# An antibody Fv against ThiS

A phenylalanine on a surface loop, flanked by a valine and an isoleucine, marked the binding site on the target, the thiamine biosynthesis protein ThiS from Alcaligenaceae.

Target sequence: MSTLHISVNGTEHNIASGTTLAQLIAHLQSTAGQADDPAAVATAVNEVFIPRPKRGDTVLSEGDQVFTFSPITGG

Starting Fv: VH: QVQLVQSGAEVKKPGASVKVSCKASGYTFTDYWTHWVRQAPGQGLEWMGYIDPENGYTKYNEKFKGKATMTSDTSASTAYMELSSLRSDDTAVYYCARYPDGDGPTLGYWGQGTTVTVSS VL: DIVMTQSPSTLSASVGDRVTITCKASQSIDDLLAWYQQKPGKAPKLLISDADTLQSGVPSRFSGSGSGTEFTLTISSLQPDDFATYFCQQALMLSATFGQGTKLEIK

Structure prediction before any mutation:
Amino acid sequence: MSTLHISVNGTEHNIASGTTLAQLIAHLQSTAGQADDPAAVATAVNEVFIPRPKRGDTVLSEGDQVFTFSPITGG
Amino acid sequence: QVQLVQSGAEVKKPGASVKVSCKASGYTFTDYWTHWVRQAPGQGLEWMGYIDPENGYTKYNEKFKGKATMTSDTSASTAYMELSSLRSDDTAVYYCARYPDGDGPTLGYWGQGTTVTVSS
Amino acid sequence: DIVMTQSPSTLSASVGDRVTITCKASQSIDDLLAWYQQKPGKAPKLLISDADTLQSGVPSRFSGSGSGTEFTLTISSLQPDDFATYFCQQALMLSATFGQGTKLEIK
């Protein structure tokens, strides 16, 4: 199985090749024991903002820098 | 309610430095990035950079690398921006700002601005 | 970097006028564009996000349109409170960029 090495908020993660941003967000929320609420998080990949409807079409690549924002849950 | 309250006006001589503060309240400071925006007299808005207070990650507009240093103190819910080696063309109002709740990196909340005047 | 070019730089108009301000991006930003209003001595105020979404409390005479590289802000019937400087901002990159501004002055 091919794996990708990406960062999420500066922390290295290893994920399967072909993983989308939508799948990554769902995985991170599940691992953290959080509700599956994609609206609770805003996201960017390599400094480009990725709107929620486009997350499913955003396939991650080796070395991608993912940032997640929690503005909805924080406020 | 979300508030960003900035430190007061500063008058400096060329070559000095200044540190502007931005105290956040009404939200969890570490959940939102803090942006800094400059406006010289009679001029437009220039994005200077942002800091993620959760981990200290910063991104600077290339124009301000070496001029601006952004930090934060999470225990005080305060972001800082230090300007070094001040010149007269650093005279401007400096704003901190935060994006609103929701999708999109727009700036919905702004500090009142800090006027920095550099004169000989 | 994405360059935002705003026009006109200054616009003189009378109360009741319909005014239009234009913003052009150097590359496609989809609908990820914001408009701000700024009055002298005050911080900018976010008016519109995502090209056409009015923020809470913004009067309905303000509207935005456009996608890709060309965007407009329209005030359908200018009121005295609307004389200000207006800025556009691309919201695609986290390294935000603003247009140079349009000063809307009373004729």
């Amino acid at each position: 199985m091919s794996t990708l090495h990406i960062s999420v908020n500066g922390t290295e993660h290893n994920i399967a090749s072909g993983t989308t941003l939508a799948q990554l967000i769902a995985h991170l929320q599940s691992t953290a024991g959080q509700a599956d609420d994609p609206a609770a998080v805003a996201t960017a990949v390599n400094e480009v903002f990725i709107p929620r409807p486009k997350r499913g079409d955003t396939v991650l690549s080796e070395g991608d820098q993912v940032f997640t924002f929690s503005p909805i849950t924080g406020g | 309610q979300v508030q960003l309250v900035q430190s007061g006006a500063e008058v400096k001589k060329p070559g000095a430095s200044v540190k502007v503060s931005c105290k956040a309240s009404g939200y969890t400071f570490t959940d939102y990035w803090t942006h800094w925006v400059r406006q010289a007299p009679g001029q437009g808005l220039e994005w200077m950079g942002y800091i993620d207070p959760e981990n200290g990650y910063t991104k600077y507009n290339e124009k301000f690398k070496g001029k601006a240093t952004m930090t934060s103190d999470t225990s005080a819910s305060t972001a800082y921006m230090e300007l070094s080696s001040l010149r007269s063309d650093d005279t401007a109002v400096y704003y901190c700002a935060r994006y609103p709740d929701g999708d999109g990196p727009t700036l919905g909340y702004w500090g009142q601005g800090t006027t920095v005047t550099v004169s000989s | 970097d994405i360059v935002m070019t705003q026009s006109p730089s200054t616009l003189s108009a009378s109360v009741g006028d319909r005014v239009t301000i234009t913003c052009k991006a150097s590359q496609s930003i989809d609908d990820l564009l914001a408009w701000y209003q700024q009055k002298p001595g005050k911080a900018p105020k976010l008016l519109i996000s995502d090209a056409d979404t009015l923020q809470s409390g913004v009067p309905s005479r303000f509207s935005g349109s456009g996608s890709g590289t060309e965007f407009t802000l329209t005030i359908s019937s200018l009121q005295p409170d609307d004389f200000a400087t207006y800025f556009c901002q691309q919201a695609l990159m986290l390294s935000a960029t603003f247009g140079q501004g349009t000063k809307l002055e009373i004729k």

All structures and outcomes were computed, not measured, with each variant judged by how a structure predictor scored its interface. Numbering was sequential along each chain, rather than by an antibody scheme.

That phenylalanine, target F49, initially lay against heavy-chain D103 and P105 and light-chain L32. Nearby, heavy-chain W33, Y57 and Y99 covered a strand bearing target F67 and F69. Each candidate was built on the running best, at first the starting Fv, and only superior candidates passed their edits on.

## The light chain along the target's loop

Candidate 1, heavy-chain Y32→H with light-chain A91→F/L94→M, was inferior by the score. Light-chain L94 had nestled against target A44, E47 and F69, its backbone hydrogen-bonded to that of E47, while the other edited residues only grazed the target. The new complex could not be placed reliably, leaving the cause open.

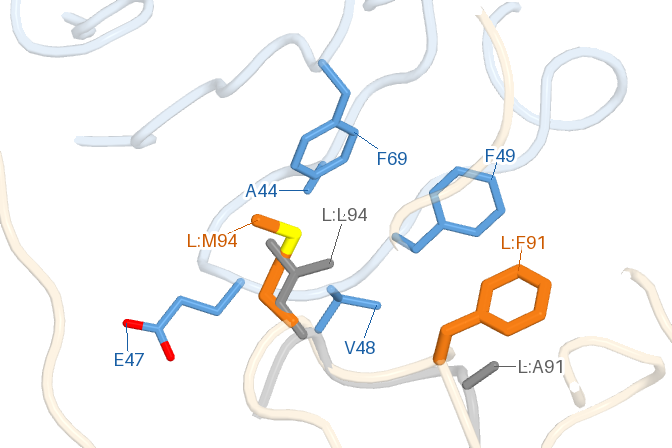
Light-chain L94→M/A91→F is shown near target A44, E47, F49 and F69, with old side chains gray, new ones orange and target residues blue. Throughout, dashed lines are the polar contacts of just the one model drawn; some don't hold up in repeat predictions, and the text doesn't count them.

Heavy-chain D101→P/G104→L with light-chain L92→D made candidate 2 far inferior. Light-chain L92 had rested on target V48 and paired backbones with target F49, whereas the heavy-chain positions had made little contact. No dependable structure emerged, but a carboxylate beside valine may have been costly, as may stiffening CDR-H3.

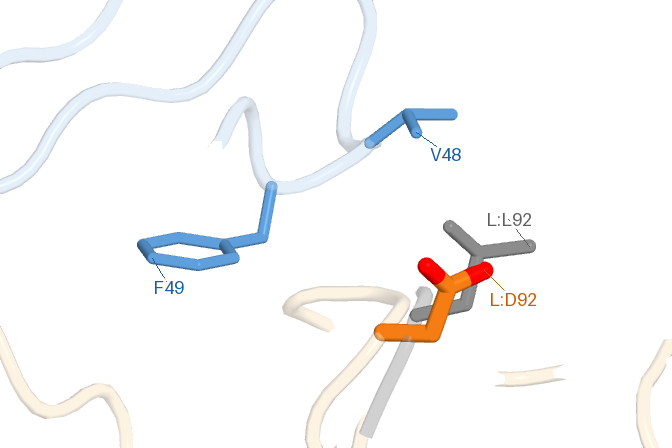
Light-chain L92→D is shown beside target V48 and F49.

## The aromatic patch and its rim

Candidate 3, heavy-chain Y32→Q/W33→M/D103→V, scored about level with the running best. Methionine covered target F67 and F69 as tryptophan had, and glutamine stayed peripheral. Valine gave up the aspartate's contact with target F49 and salt bridge to target R52, suggesting that the bridge was dispensable.

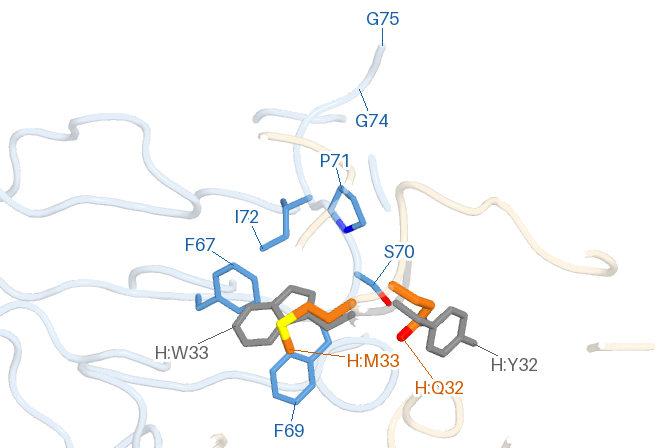
Heavy-chain W33→M/Y32→Q appears with target F67, F69, S70 and P71.

With light-chain L32→H/M93→R, candidate 4 proved inferior. The leucine had lain against target F49 and P51, and the methionine against target E47 and V48. Both replacements were more polar, but the prediction was too uncertain to show what they did.

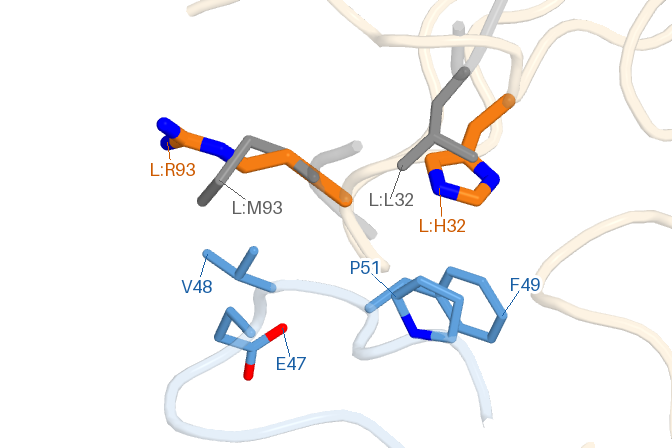
Light-chain L32→H/M93→R is drawn with target E47, V48, F49 and P51.

Candidate 5, heavy-chain D31→N/N55→D/D103→Y, was far inferior by the score and had no reliable placement. Heavy-chain D31 had only brushed target S70 and P71, but heavy-chain N55 had hydrogen-bonded to the backbone of target N9. Losing the amide's donor could have mattered, as could fitting a bulky tyrosine beside target F49 and R52.

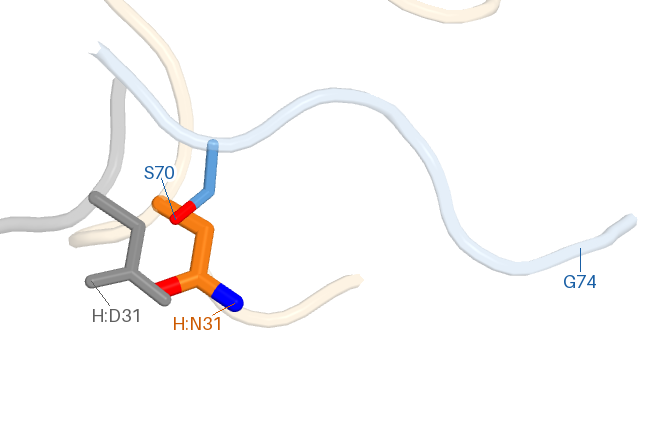
Heavy-chain D31→N is shown near target S70 and G74.

Heavy-chain Y57→T/P105→K with light-chain L32→Y left candidate 6 inferior. Heavy-chain Y57 had covered target F67, while the proline and leucine had flanked target F49. The new arrangement was uncertain, though a shorter side chain by one ring and a charge by the other plausibly spoiled the packing.

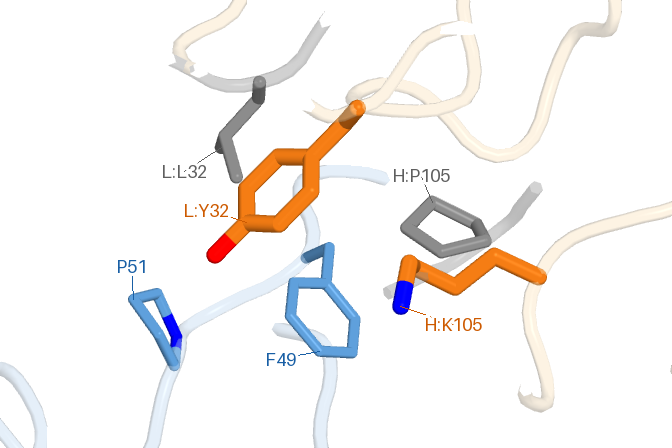
Light-chain L32→Y and heavy-chain P105→K appear beside target F49 and P51.

Candidate 7, heavy-chain D103→E/P105→L with light-chain M93→R, roughly tied the running best. Leucine reached target F69 as well as F49, but glutamate lost the bridge to target R52, and arginine only skimmed target E47 and V48. Target E47 traded its hydrogen bond with heavy-chain Y50 for a salt bridge with heavy-chain K59. Gains and losses may have cancelled.

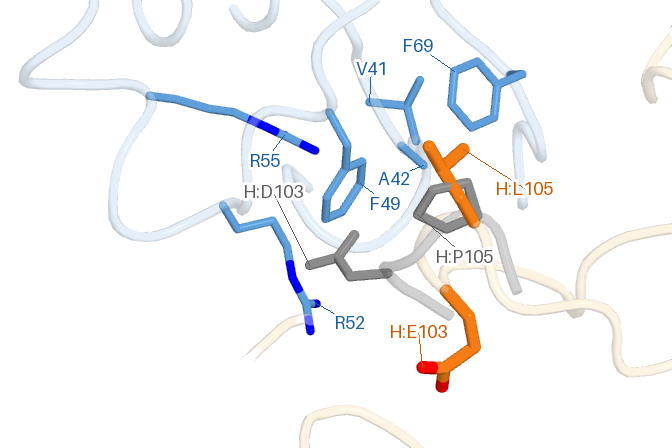
Heavy-chain D103→E/P105→L is shown among target A42, F49, R52 and F69.

Combining heavy-chain Y32→H with light-chain L32→H/M93→R, candidate 8 was superior by the score and became the running best. Light-chain H32 preserved contact with target F49 and P51, while the arginine sat loosely by target E47 and V48. Only heavy-chain Y32→H separated this design from candidate 4, so it made the difference in that setting. Its faint contact, moving from target S70 to F69, did not explain why.

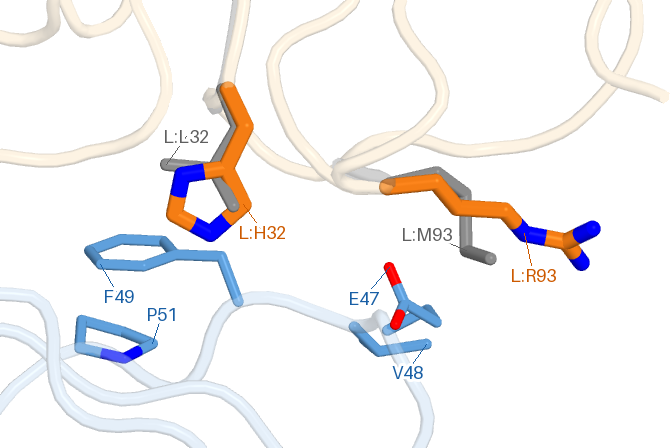
Light-chain L32→H/M93→R appears against target E47, V48, F49 and P51.

## CDR-H3 and its neighbours over the target's strand

Candidate 9, heavy-chain Y99→F/P100→D with light-chain H32→L, left the score essentially unchanged. Phenylalanine still met target F69, aspartate found no steady partner, and leucine held target F49 but not P51. The binder shifted, bringing heavy-chain D101 onto target I72 and restoring the bridge from heavy-chain D103 to target R52, which the running best had lost.

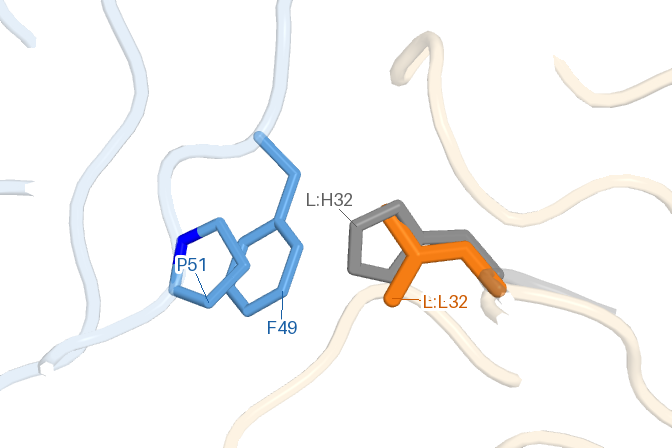
Light-chain H32→L is drawn beside target F49 and P51.

Heavy-chain Y99→F/D103→E made candidate 10 superior, and both edits were carried forward. The ring stayed on target F69 without its hydroxyl, and glutamate, like aspartate, made only glancing contacts. The benefit may have been indirect, since heavy-chain H32 settled against target S70 and P71, and heavy-chain D101 against target I72.

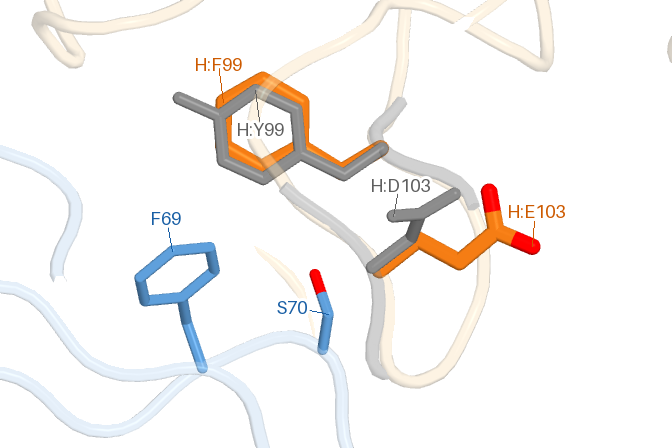
Heavy-chain Y99→F/D103→E is shown with target F69 and S70.

Candidate 11, heavy-chain W33→V/Y57→L with light-chain H32→D, came out far inferior. Smaller aliphatic groups replaced rings that had covered target F67 and F69, and an acid replaced the histidine by target F49 and P51. Poorer hydrophobic cover was a plausible cause, though no trustworthy structure confirmed it.

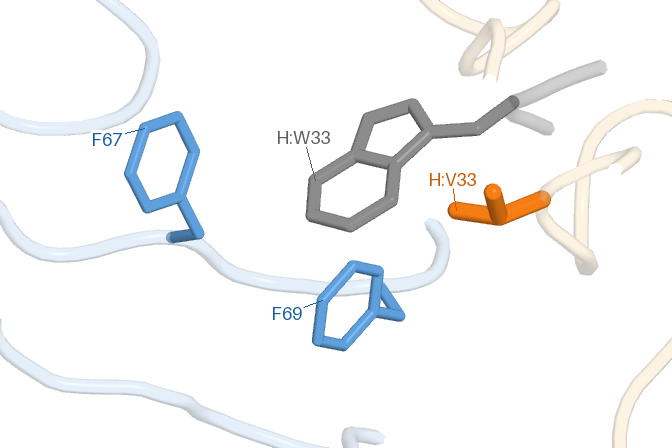
Heavy-chain W33→V appears beside target F67 and F69.

For candidate 12, heavy-chain F99→S/P105→V with light-chain D30→S, the score was far inferior and the placement unresolved. The edits removed a ring from target F69, the proline from target F49 and a salt-bridge partner from target K54. Since leucine had been tolerated at heavy-chain position 105, the serines seemed the likelier culprits.

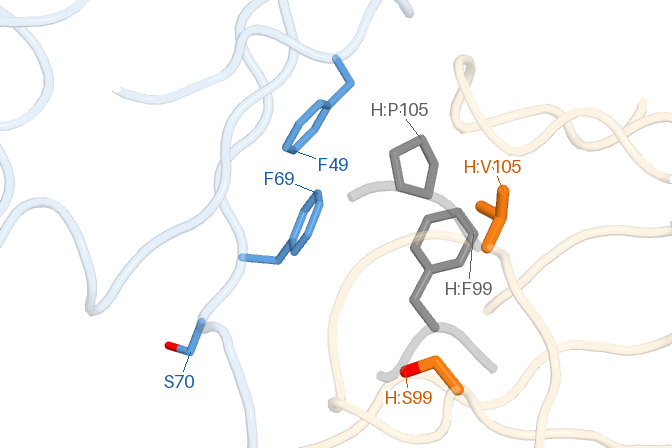
Heavy-chain F99→S/P105→V is drawn with target F49, F69 and S70.

Candidate 13 carried heavy-chain W33→F/P100→K/G104→T and was far inferior. Phenylalanine failed to hold target F67 and F69, lysine lost the proline's backbone hydrogen bond to target S70, and threonine merely grazed target F49, as glycine had. Heavy-chain H32, F99 and G102 also lost contacts with target P71, F69 and S70, respectively, suggesting a wider disturbance.

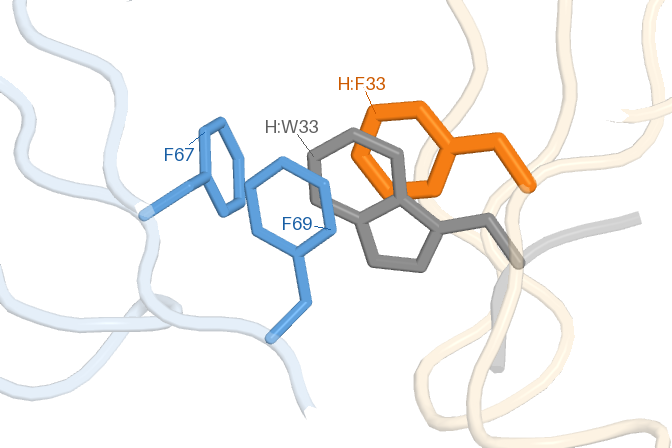
Heavy-chain W33→F is shown near target F67 and F69.

With heavy-chain D52→N/F99→Y/E103→D, candidate 14 was superior by the score and took over as the running best. Tyrosine stayed on target F69, and aspartate lightly touched target A42 and F69. These reversions undid candidate 10, so heavy-chain D52→N alone accounted for the advantage over candidate 8. Neither residue at that position steadily contacted the target, so contacts left the gain unexplained.

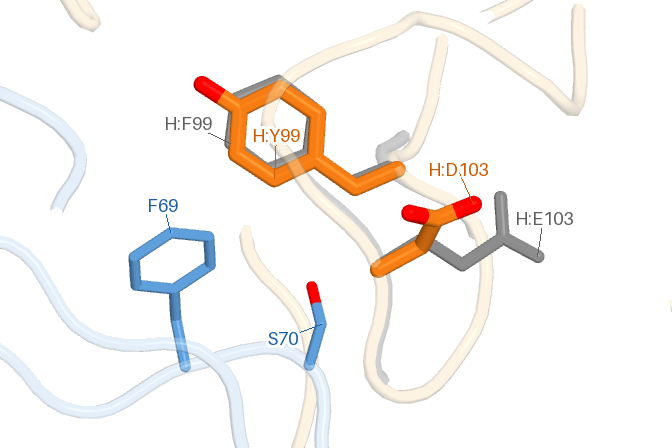
Heavy-chain F99→Y/E103→D appears with target F69 and S70.

## The target's tail and the edges of the site

Heavy-chain T34→I/N52→D with light-chain H32→Y rendered candidate 15 far inferior. Tyrosine kept the contacts with target F49 and P51, and neither heavy-chain position engaged the target. Yet heavy-chain H32, K59 and D101 came away from target P71, E47 and I72, respectively. Undoing the helpful asparagine may have contributed.

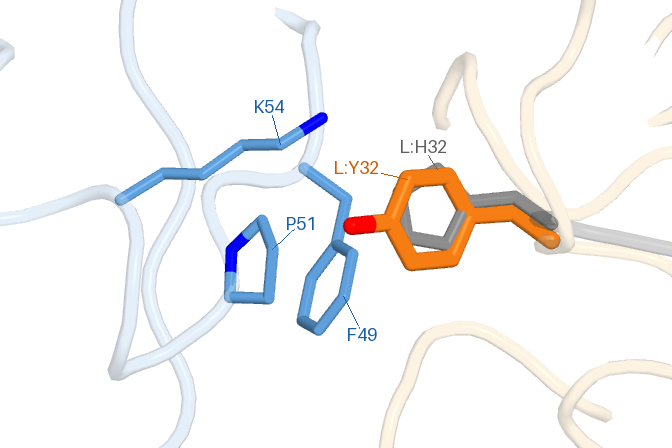
Light-chain H32→Y is shown beside target F49, P51 and K54.

Candidate 16, heavy-chain H32→M/D101→H/G102→N, was far inferior by the score. Methionine loosened the hold on target S70 and P71, and histidine lost the aspartate's contact with target I72 and hydrogen bonds to target T73. Asparagine bonded to the backbone of target A39, replacing glycine's backbone bonds to target R52 and S70. That close approach may have required glycine's small size.

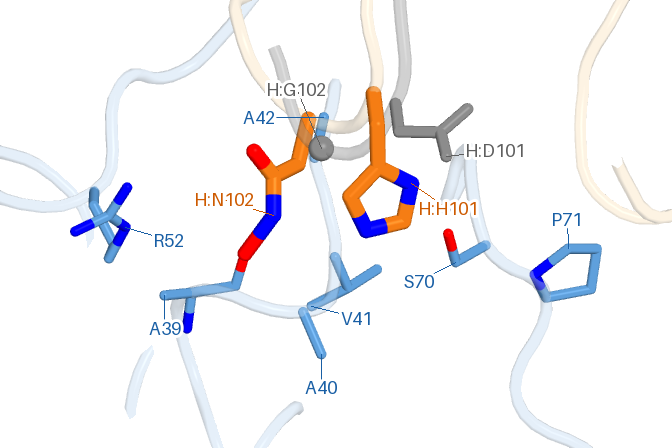
Heavy-chain G102→N/D101→H is drawn among target A39, A40, R52 and S70.

Heavy-chain Y57→P/P100→S/G104→D gave candidate 17 a far inferior score. Proline kept target F67 and reached target N9, aspartate pressed against target F49, and serine had no steady partner. However, heavy-chain D31 and H32 slipped from target P71 and S70, respectively, and heavy-chain N55 lost its bond to target N9. Altered loop shapes may have outweighed the added contacts.

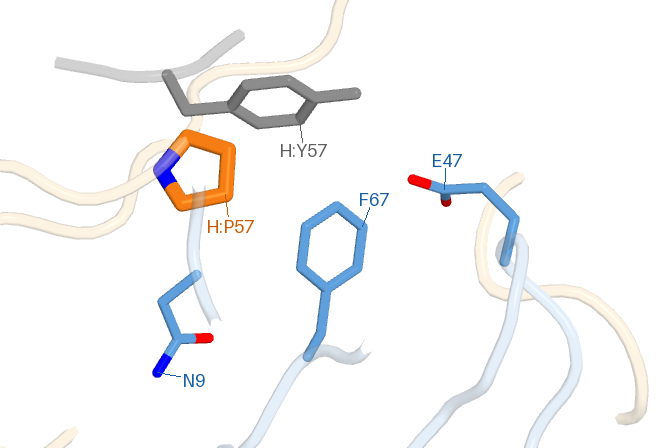
Heavy-chain Y57→P appears with target N9, E47 and F67.

## The whole interface

Candidate 14 was the overall best, far superior to the start by the score, with a confidently predicted interface. It retained heavy-chain Y32→H/D52→N and light-chain L32→H/M93→R.

Final Fv: VH: QVQLVQSGAEVKKPGASVKVSCKASGYTFTDHWTHWVRQAPGQGLEWMGYINPENGYTKYNEKFKGKATMTSDTSASTAYMELSSLRSDDTAVYYCARYPDGDGPTLGYWGQGTTVTVSS VL: DIVMTQSPSTLSASVGDRVTITCKASQSIDDHLAWYQQKPGKAPKLLISDADTLQSGVPSRFSGSGSGTEFTLTISSLQPDDFATYFCQQALRLSATFGQGTKLEIK

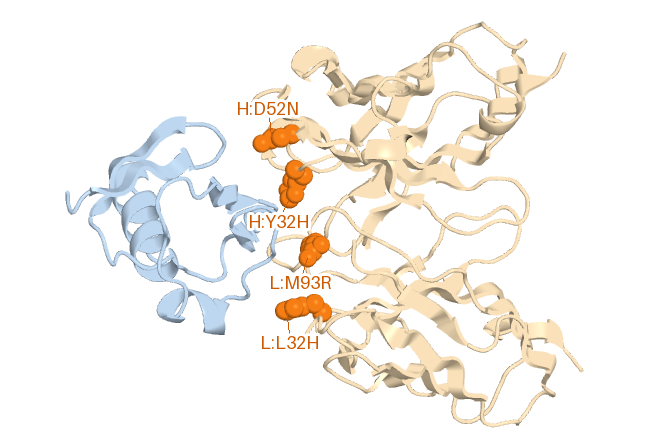
The final complex is shown with the target pale blue, the binder pale orange and side chains differing from the start as orange spheres.

The predictions favored broad hydrophobic cover for target F67 and F69, supplied by heavy-chain W33, Y57 and Y99, with methionine tolerated at 33 and phenylalanine at 99. Target F49 suited heavy-chain P105 and light-chain H32 or L32. Light-chain L92 and L94 combined nonpolar side chains with backbone pairing along the same loop.

At the rim, the favored design placed heavy-chain H32 against target S70 and P71, heavy-chain D101 and G102 along the target's tail, and acidic light-chain D30 by target K54. It had neutral amides at heavy-chain 52 and 55 and needed no salt bridge to target R52.

Although grouped edits blurred individual blame, the predictions argued against small side chains in place of the aromatic cover, new charges at light-chain 32 and 92 or heavy-chain 105, and replacing the CDR-H3 glycines.